# Mutating a minibinder against ribosomal protein bL9

The target is large ribosomal subunit protein bL9 from an unclassified Spirochaetota bacterium.

Target sequence: MKVILVKDIPELGEEGDVVDVRPGYARNYLFPKGLAVENNQFNQNRIKAQRKKFELKKIKKREEAIKLAEELSNLSINITASVAKNDKLFGAIHEADIAKALSDLGYTVEKKNIMLKDPIKALGVYKVPVKIYEDIKAELKVWVVKE

Starting minibinder: SPMLMRLYRLVRDVHKTSGLRGRARREFAALLKQLERVAQKDGSPANQREANRILDQMADVYLEANA

The predicted pose of the binder on its target:
């Protein structure tokens, strides 16, 4: 029996795939759980329309991410820090501090997406990669300056 | 603008410790003078955008020199 998957199912396939399954498995598990639909012309047309709507949404989201990445890559943010006499920080600057500085400027970026290799321990300028969406990254310029 | 003047002074401190030499030092110093002139203006959104543009150029000079 051929069915159209409406969600990704490990070991069966991806959303939109037509797969051959035992009729009992389809009727007793896949259809009641909303995981697949019968492979007929009506359902093919509905699934194709939903996939097109979903793909258009992904394209728009990707376009917004490219715009944001360009905007952030042309931005410099400042973080003030307390320093010892040799320009070493009294503490360190972490991803959370960068996320906070971005939030104060109106940008919501999760700290897990701020790719800071090591905590910042000295004054200077740092280039910090920021994951935005899929493979799209920004290069944020972070100025660590004396208070 | 007091806010922009504070930003200028903070960036000037980075310049003092930068270790920049030659062309990069001259470019950074020239941009710092531009930032000072903008910092002396009011804090309008247009002047804030110009200050940020200059700051971004200065960061690029610093990072390229230390790459």
């Amino acid at each position: 029996m051929k069915v159209i998957l409406v969600k990704d199912i490990p070991e069966l396939g991806e959303e939109g795939d037509v797969v051959d399954v035992r009729p009992g498995y389809a009727r007793n598990y896949l259809f009641p759980k909303g995981l697949a639909v019968e492979n007929n012309q009506f359902n093919q047309n509905r699934i194709k329309a939903q996939r097109k709507k979903f793909e258009l949404k992904k394209i728009k989201k990707r376009e917004e991410a490219i715009k944001l990445a360009e905007e952030l890559s042309n931005l410099s943010i400042n973080i003030t820090a307390s320093v010892a006499k040799n320009d070493k920080l009294f503490g360190a600057i972490h991803e959370a501090d960068i996320a906070k500085a971005l939030s104060d400027l109106g940008y919501t970026v999760e700290k897990k997406n701020i790719m800071l290799k090591d905590p910042i321990k000295a004054l200077g300028v740092y280039k910090v990669p920021v994951k935005i969406y899929e493979d799209i990254k920004a290069e944020l310029k972070v100025w660590v300056v004396k208070e | 603008s007091p806010m922009l003047m504070r930003l200028y002074r903070l960036v000037r401190d980075v310049h003092k410790t930068s270790g920049l030499r030659g062309r990069a030092r001259r470019e950074f110093a020239a941009l710092l003078k531009q930032l000072e002139r903008v910092a002396q203006k009011d804090g309008s959104p247009a002047n804030q955008r110009e200050a940020n543009r200059i700051l971004d150029q200065m960061a690029d000079v610093y990072l390229e020199a230390n790459a």

The structures and binding changes below come from a model's predictions for each variant, not from measurements.

## L to V at position 63

Changing L to V at position 63, in the binder's third helix, is predicted to be deleterious. The leucine lies against V125, Y126 and K127 on a target strand, whereas the valine variant cannot be placed with confidence. Valine is shorter and less at home in a helix, either of which could matter. The starting design remains the parent sequence.

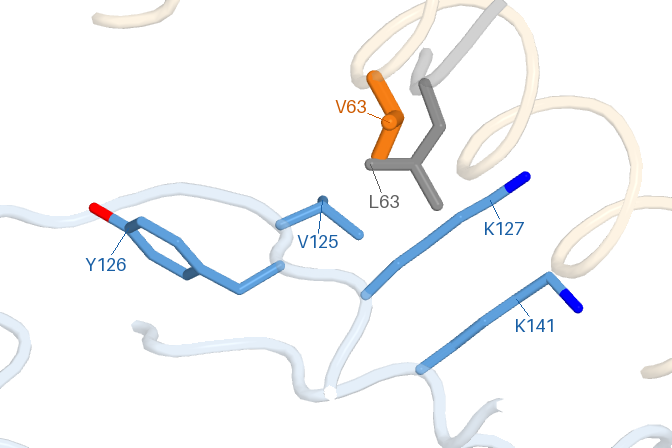
L to V at position 63 near target V125, Y126, K127 and K141, with the old side chain in gray, the new one in orange and target residues in blue. Each close-up shows one of several predicted models, with close polar atoms joined by dashes; the text goes by what most predictions agree on, which may be fewer bonds.

## L to T at position 7

L to T at position 7, in the first helix, is predicted to be neutral. The leucine only grazes target N78, so there is probably little to lose. The threonine variant's placement is uncertain, however, which limits what it can teach. The parent keeps L7.

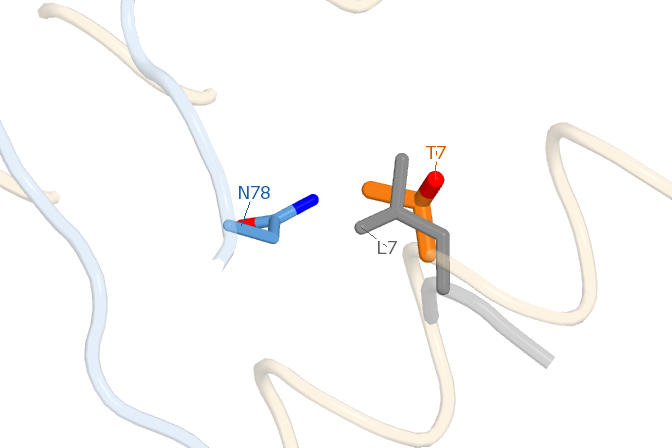
L to T at position 7, beside target N78.

## T to V at position 17

With T to V at position 17, also in the first helix, predicted affinity is higher. Threonine hardly reaches target D87, while valine rests against it. The two side chains have nearly the same shape, with a methyl replacing a hydroxyl, so the benefit may come from a snugger nonpolar contact with the carbon atoms of D87. This variant becomes the parent sequence.

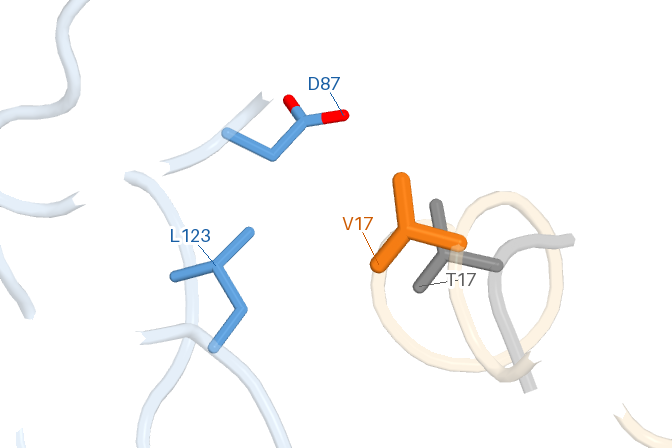
T to V at position 17, with target D87 and L123.

## L to W at position 63

Mutating L to W at position 63 brings a large predicted loss. In place of leucine's fit along target V125, Y126 and K127, there is no reliable binding arrangement to inspect. Tryptophan may simply be too bulky. Together with the valine result, this suggests that shape matters here as well as hydrophobicity. L63 stays.

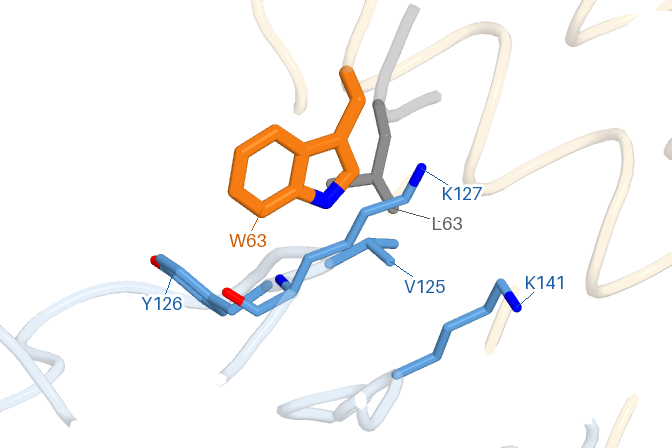
L to W at position 63, near target V125, Y126, K127 and K141.

## R to H at position 25 and D to N at position 56

This variant combines R to H at position 25, in the second helix, with D to N at position 56, in the third, and it outperforms the parent in silico. Neither residue at 25 makes a lasting contact with the target. At 56, aspartate leans on target K141 and forms a salt bridge with it. Asparagine stays against K141, trades the salt bridge for a hydrogen bond and also touches target N74.

The visible change is at 56, but neither mutation is tested alone, so the credit cannot be divided. Both enter the parent sequence.

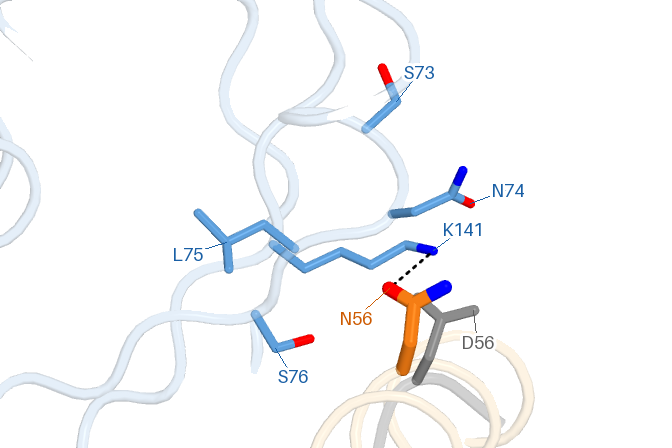
D to N at position 56, among target S73, N74, L75, S76 and K141.

## Y to H at position 62

Y to H at position 62, in the third helix, is predicted to diminish binding sharply. Tyrosine covers target G124 and V125, but histidine retains only V125, and binder N56 no longer packs against target K141. Glycine has no side chain, so it leaves backbone exposed for a broad ring to lie on. The smaller, more polar histidine is plausibly a poor cover. The parent keeps Y62.

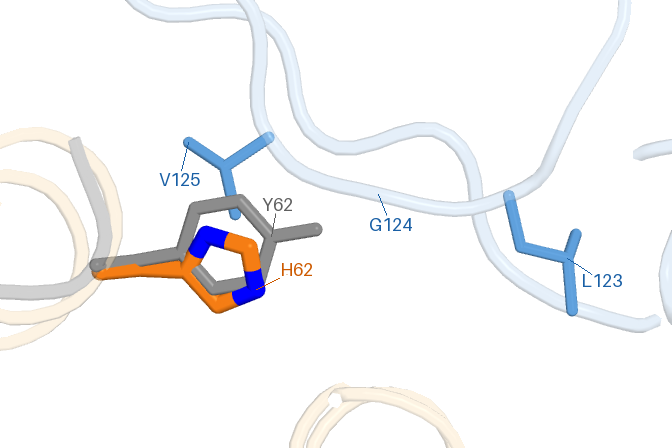
Y to H at position 62, facing target L123, G124 and V125.

## R to F at position 6 and L to I at position 63

Pairing R to F at position 6, in the first helix, with L to I at position 63 lowers predicted affinity. R6 brushes target T80, while phenylalanine finds no consistent partner. Isoleucine holds on to target V125 and K127 but misses Y126. Binder V14 also loses its packing with target V145, and binder N56 with target K141.

The result fits a preference for leucine at 63, though either mutation could be responsible. Neither is kept.

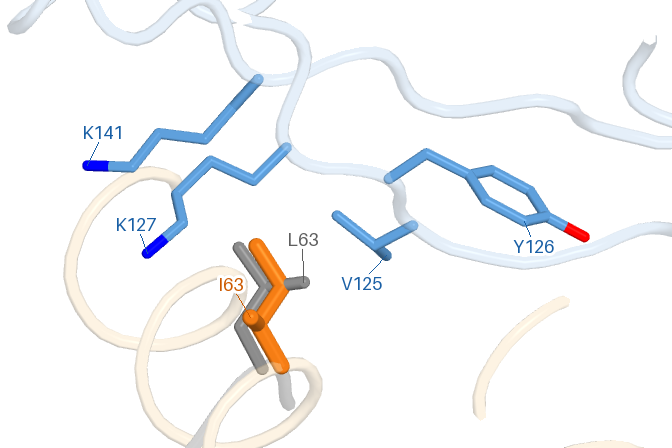
L to I at position 63, near target V125, Y126, K127 and K141.

## L to E at position 7

L to E at position 7 leaves predicted affinity about the same. Glutamate turns leucine's glancing contact with target N78 into a hydrogen bond. Meanwhile, binder L55 comes away from target S76 and W143, and binder N56 stops packing on target K141. These changes may cancel, and an exposed hydrogen bond often adds little because water offers the same thing. The parent is unchanged.

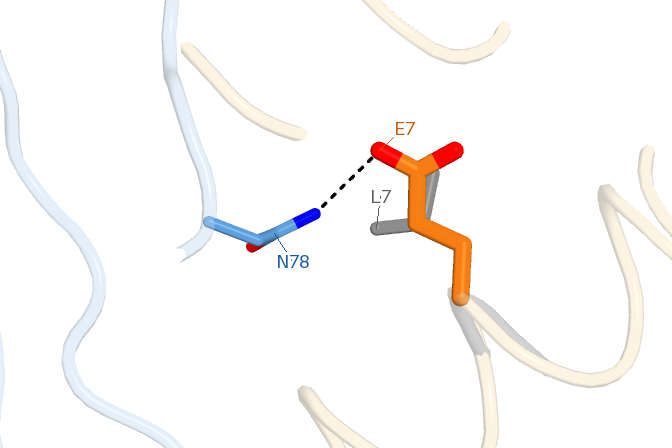
L to E at position 7, beside target N78.

## Y to S at position 62

The variant with Y to S at position 62 underperforms in silico. Serine gives up tyrosine's coverage of target G124 and scarcely reaches V125. Elsewhere, binder V14 now meets G124 and binder N56 hydrogen-bonds to target S76. Those additions might explain why the loss is milder than with histidine, but they do not appear to replace the ring. Y62 is retained.

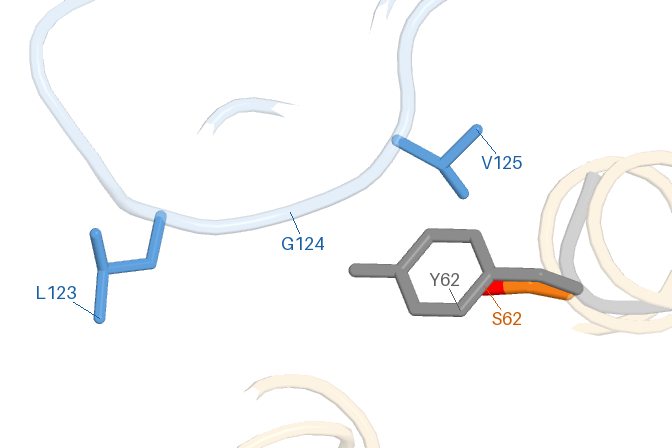
Y to S at position 62, facing target L123, G124 and V125.

## V to M at position 14

Swapping V to M at position 14, in the first helix, is predicted to be neutral. Valine sits on target W143 and V145. Methionine keeps both and extends to G124 and V125, while binder N56 gains a hydrogen bond to target S76. The contacts alone do not explain why this brings no predicted gain, though holding a flexible methionine in place can carry a cost. The mutation is not carried forward.

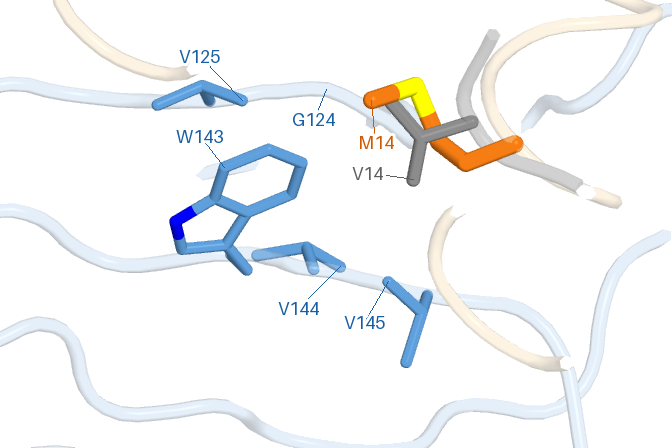
V to M at position 14, with target G124, V125, W143, V144 and V145.

## F to M at position 28

F to M at position 28, in the second helix, is a predicted loss. Phenylalanine presses against target W143, whereas methionine has no stable contact with the target. Packing also disappears between binder V17 and target D87, binder N56 and target K141, and binder Y62 and target G124. Such scattered effects suggest that the rigid ring helps position the binder's helices. The parent keeps F28.

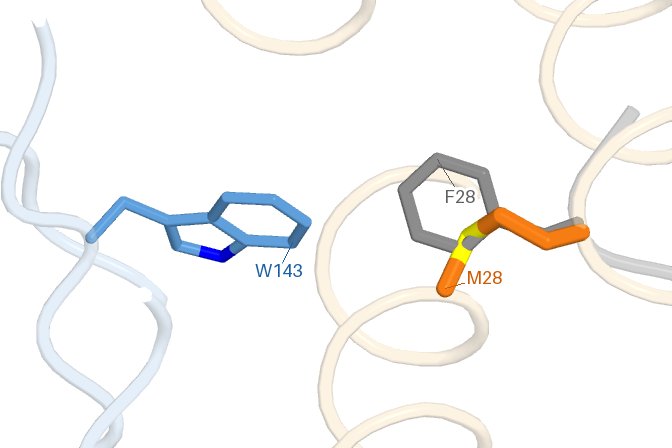
F to M at position 28, next to target W143.

## L to A at position 55

Trimming L to A at position 55, in the third helix, is predicted to diminish binding. Leucine packs against target S76 and W143, and alanine only skims them. Although alanine suits helices well, its methyl group seems too short to span the gap. The mutation is dropped.

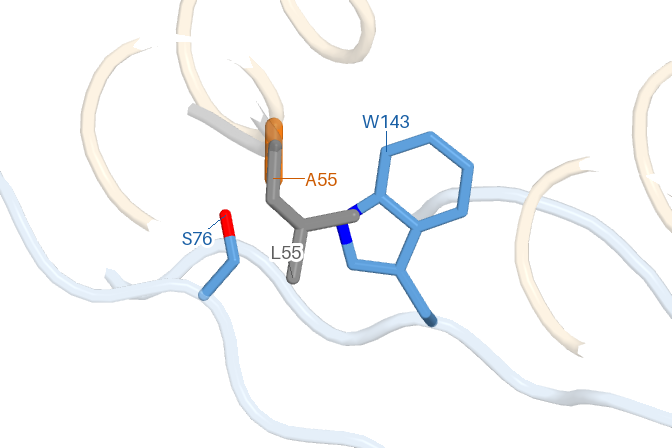
L to A at position 55, near target S76 and W143.

## M to F at position 58

Predicted affinity is much lower with M to F at position 58, in the third helix. Methionine nestles against target W143, but the phenylalanine variant yields no trustworthy pose. An aromatic ring might seem a natural partner for tryptophan, yet it may not fit a space that methionine can bend into. M58 stays.

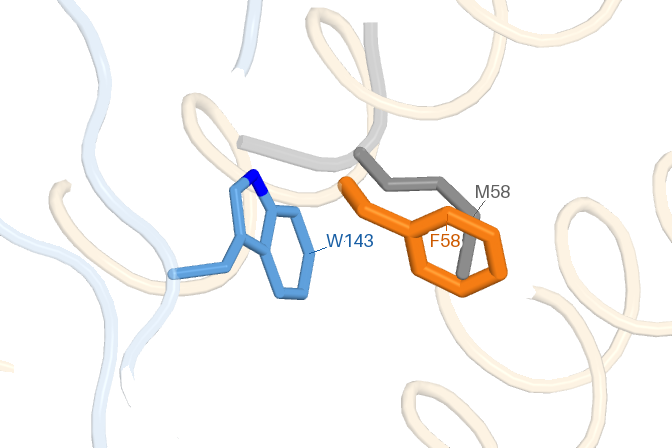
M to F at position 58, next to target W143.

## Y to R at position 62

Y to R at position 62 is predicted to be strongly deleterious. Tyrosine lies across target G124 and V125, while the arginine variant's position on the target is unresolved. A flexible, charged side chain is probably a poor match for this uncharged patch, consistent with the histidine and serine results. The parent again keeps its tyrosine.

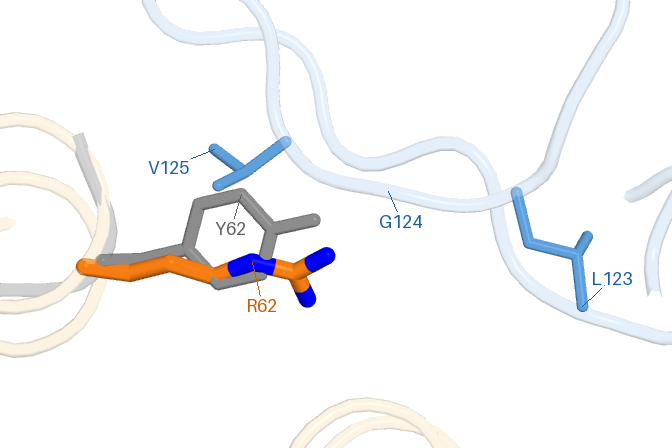
Y to R at position 62, facing target L123, G124 and V125.

## V to L at position 14

V to L at position 14 is predicted to boost binding substantially. Leucine preserves valine's contacts with target W143 and V145 and reaches across to L123 and G124. Along the same helix, binder R6 forms a salt bridge with target E147, and binder L10 settles against target T80.

Methionine also has extra reach here without a predicted gain, so length is not enough. Leucine's branched tip, which meets L123 where methionine meets V125, may seat the whole helix better. This variant becomes the parent sequence.

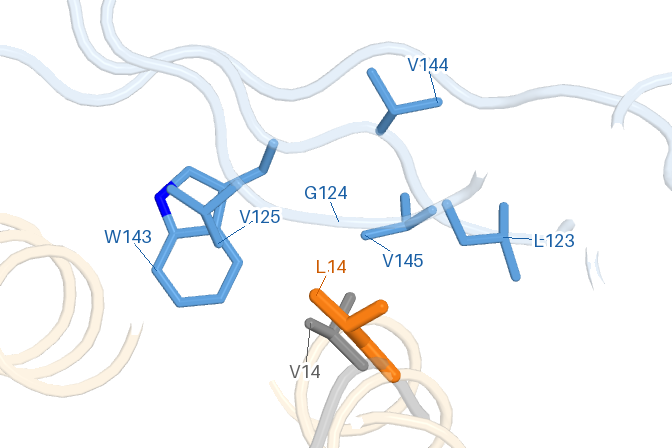
V to L at position 14, with target L123, G124, V125, W143, V144 and V145.

## L to Q at position 55

Changing L to Q at position 55 gives a predicted gain. Glutamine maintains leucine's packing on target S76 and W143 and adds a hydrogen bond to N78, although binder N52 loses its hydrogen bond to the backbone of target N74. Read alongside alanine, this suggests that the position needs enough length to pack and can use a polar tip. Q55 joins the parent sequence.

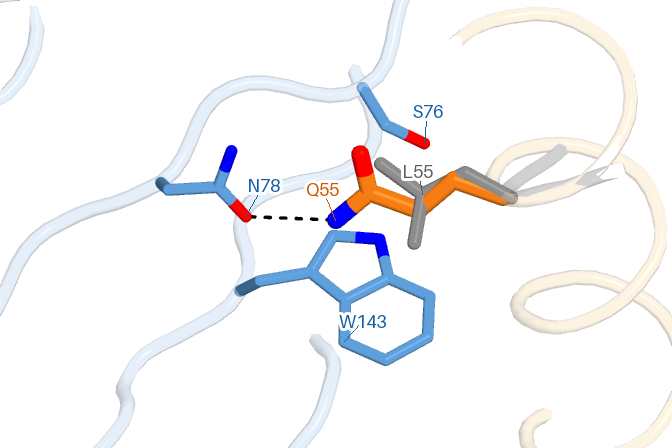
L to Q at position 55, near target S76, N78 and W143.

## A to S at position 59

A to S at position 59, in the third helix, is predicted to be neutral. Like alanine, serine tucks against target K141 and W143, and its hydroxyl adds hydrogen bonds to S76 and W143. Binder N56, however, stops packing against K141. That loss, or the cost of removing water from the hydroxyl, may offset the new bonds. The parent keeps A59.

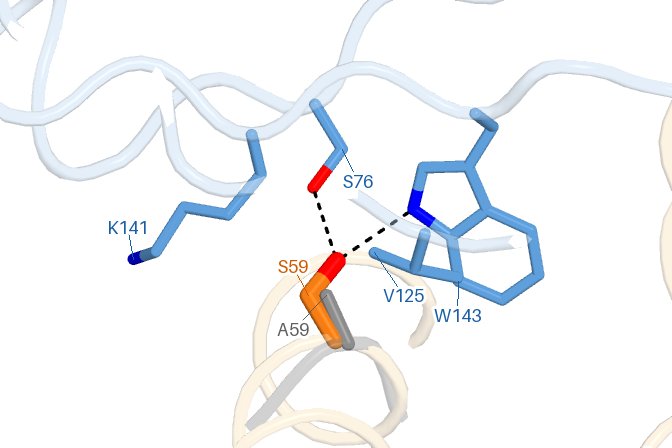
A to S at position 59, among target S76, V125, K141 and W143.

## L to I at position 10

With L to I at position 10, in the first helix, predicted binding is essentially unchanged. Leucine touches target T80 and V145, while isoleucine keeps V145 and exchanges T80 for N78. This looks like an even trade between side chains of equal size, and L10 stays.

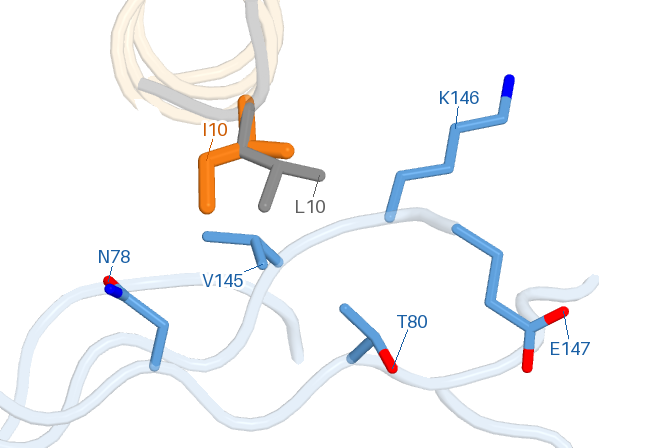
L to I at position 10, with target N78, T80, V145, K146 and E147.

## The final design

The best design overall carries V to L at position 14, T to V at 17, R to H at 25, L to Q at 55 and D to N at 56. It far outperforms the starting design in silico, and its interface is predicted with confidence.

Final minibinder: SPMLMRLYRLVRDLHKVSGLRGRAHREFAALLKQLERVAQKDGSPANQREANRIQNQMADVYLEANA

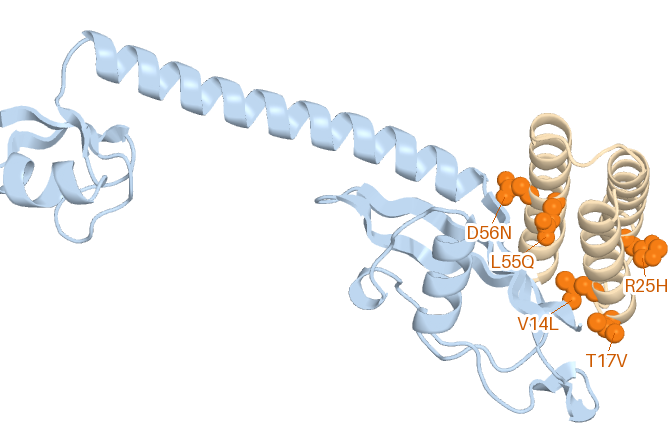
The final complex, with the target in pale blue, the binder in pale orange and side chains that differ from the start as orange spheres.

## What this target wants from a binder

The predictions favor close packing around target W143, supplied by binder V11, L14, F28, Q55, M58 and A59. They prefer leucine at 14, an aromatic ring at 28, flexible methionine at 58, and a side chain at 55 long enough to pack while hydrogen-bonding to target N78. Along target G124 to K127, they favor tyrosine at 62 and leucine at 63. Valine is preferred to threonine at 17, against target D87.

Polar contacts complete the modelled interface: binder R6 pairs with target E147, and binder N56 and D60 engage target K141, though their separate contributions are untested. Positions 7 and 10 tolerate the substitutions tried, as does 59 with serine.

The predictions argue against bulky rings at 58 or 63, shorter side chains at 55 or 63, and giving up the ring of F28 or Y62. Extra contacts and hydrogen bonds do not reliably raise predicted affinity, and seem most useful when the existing packing survives.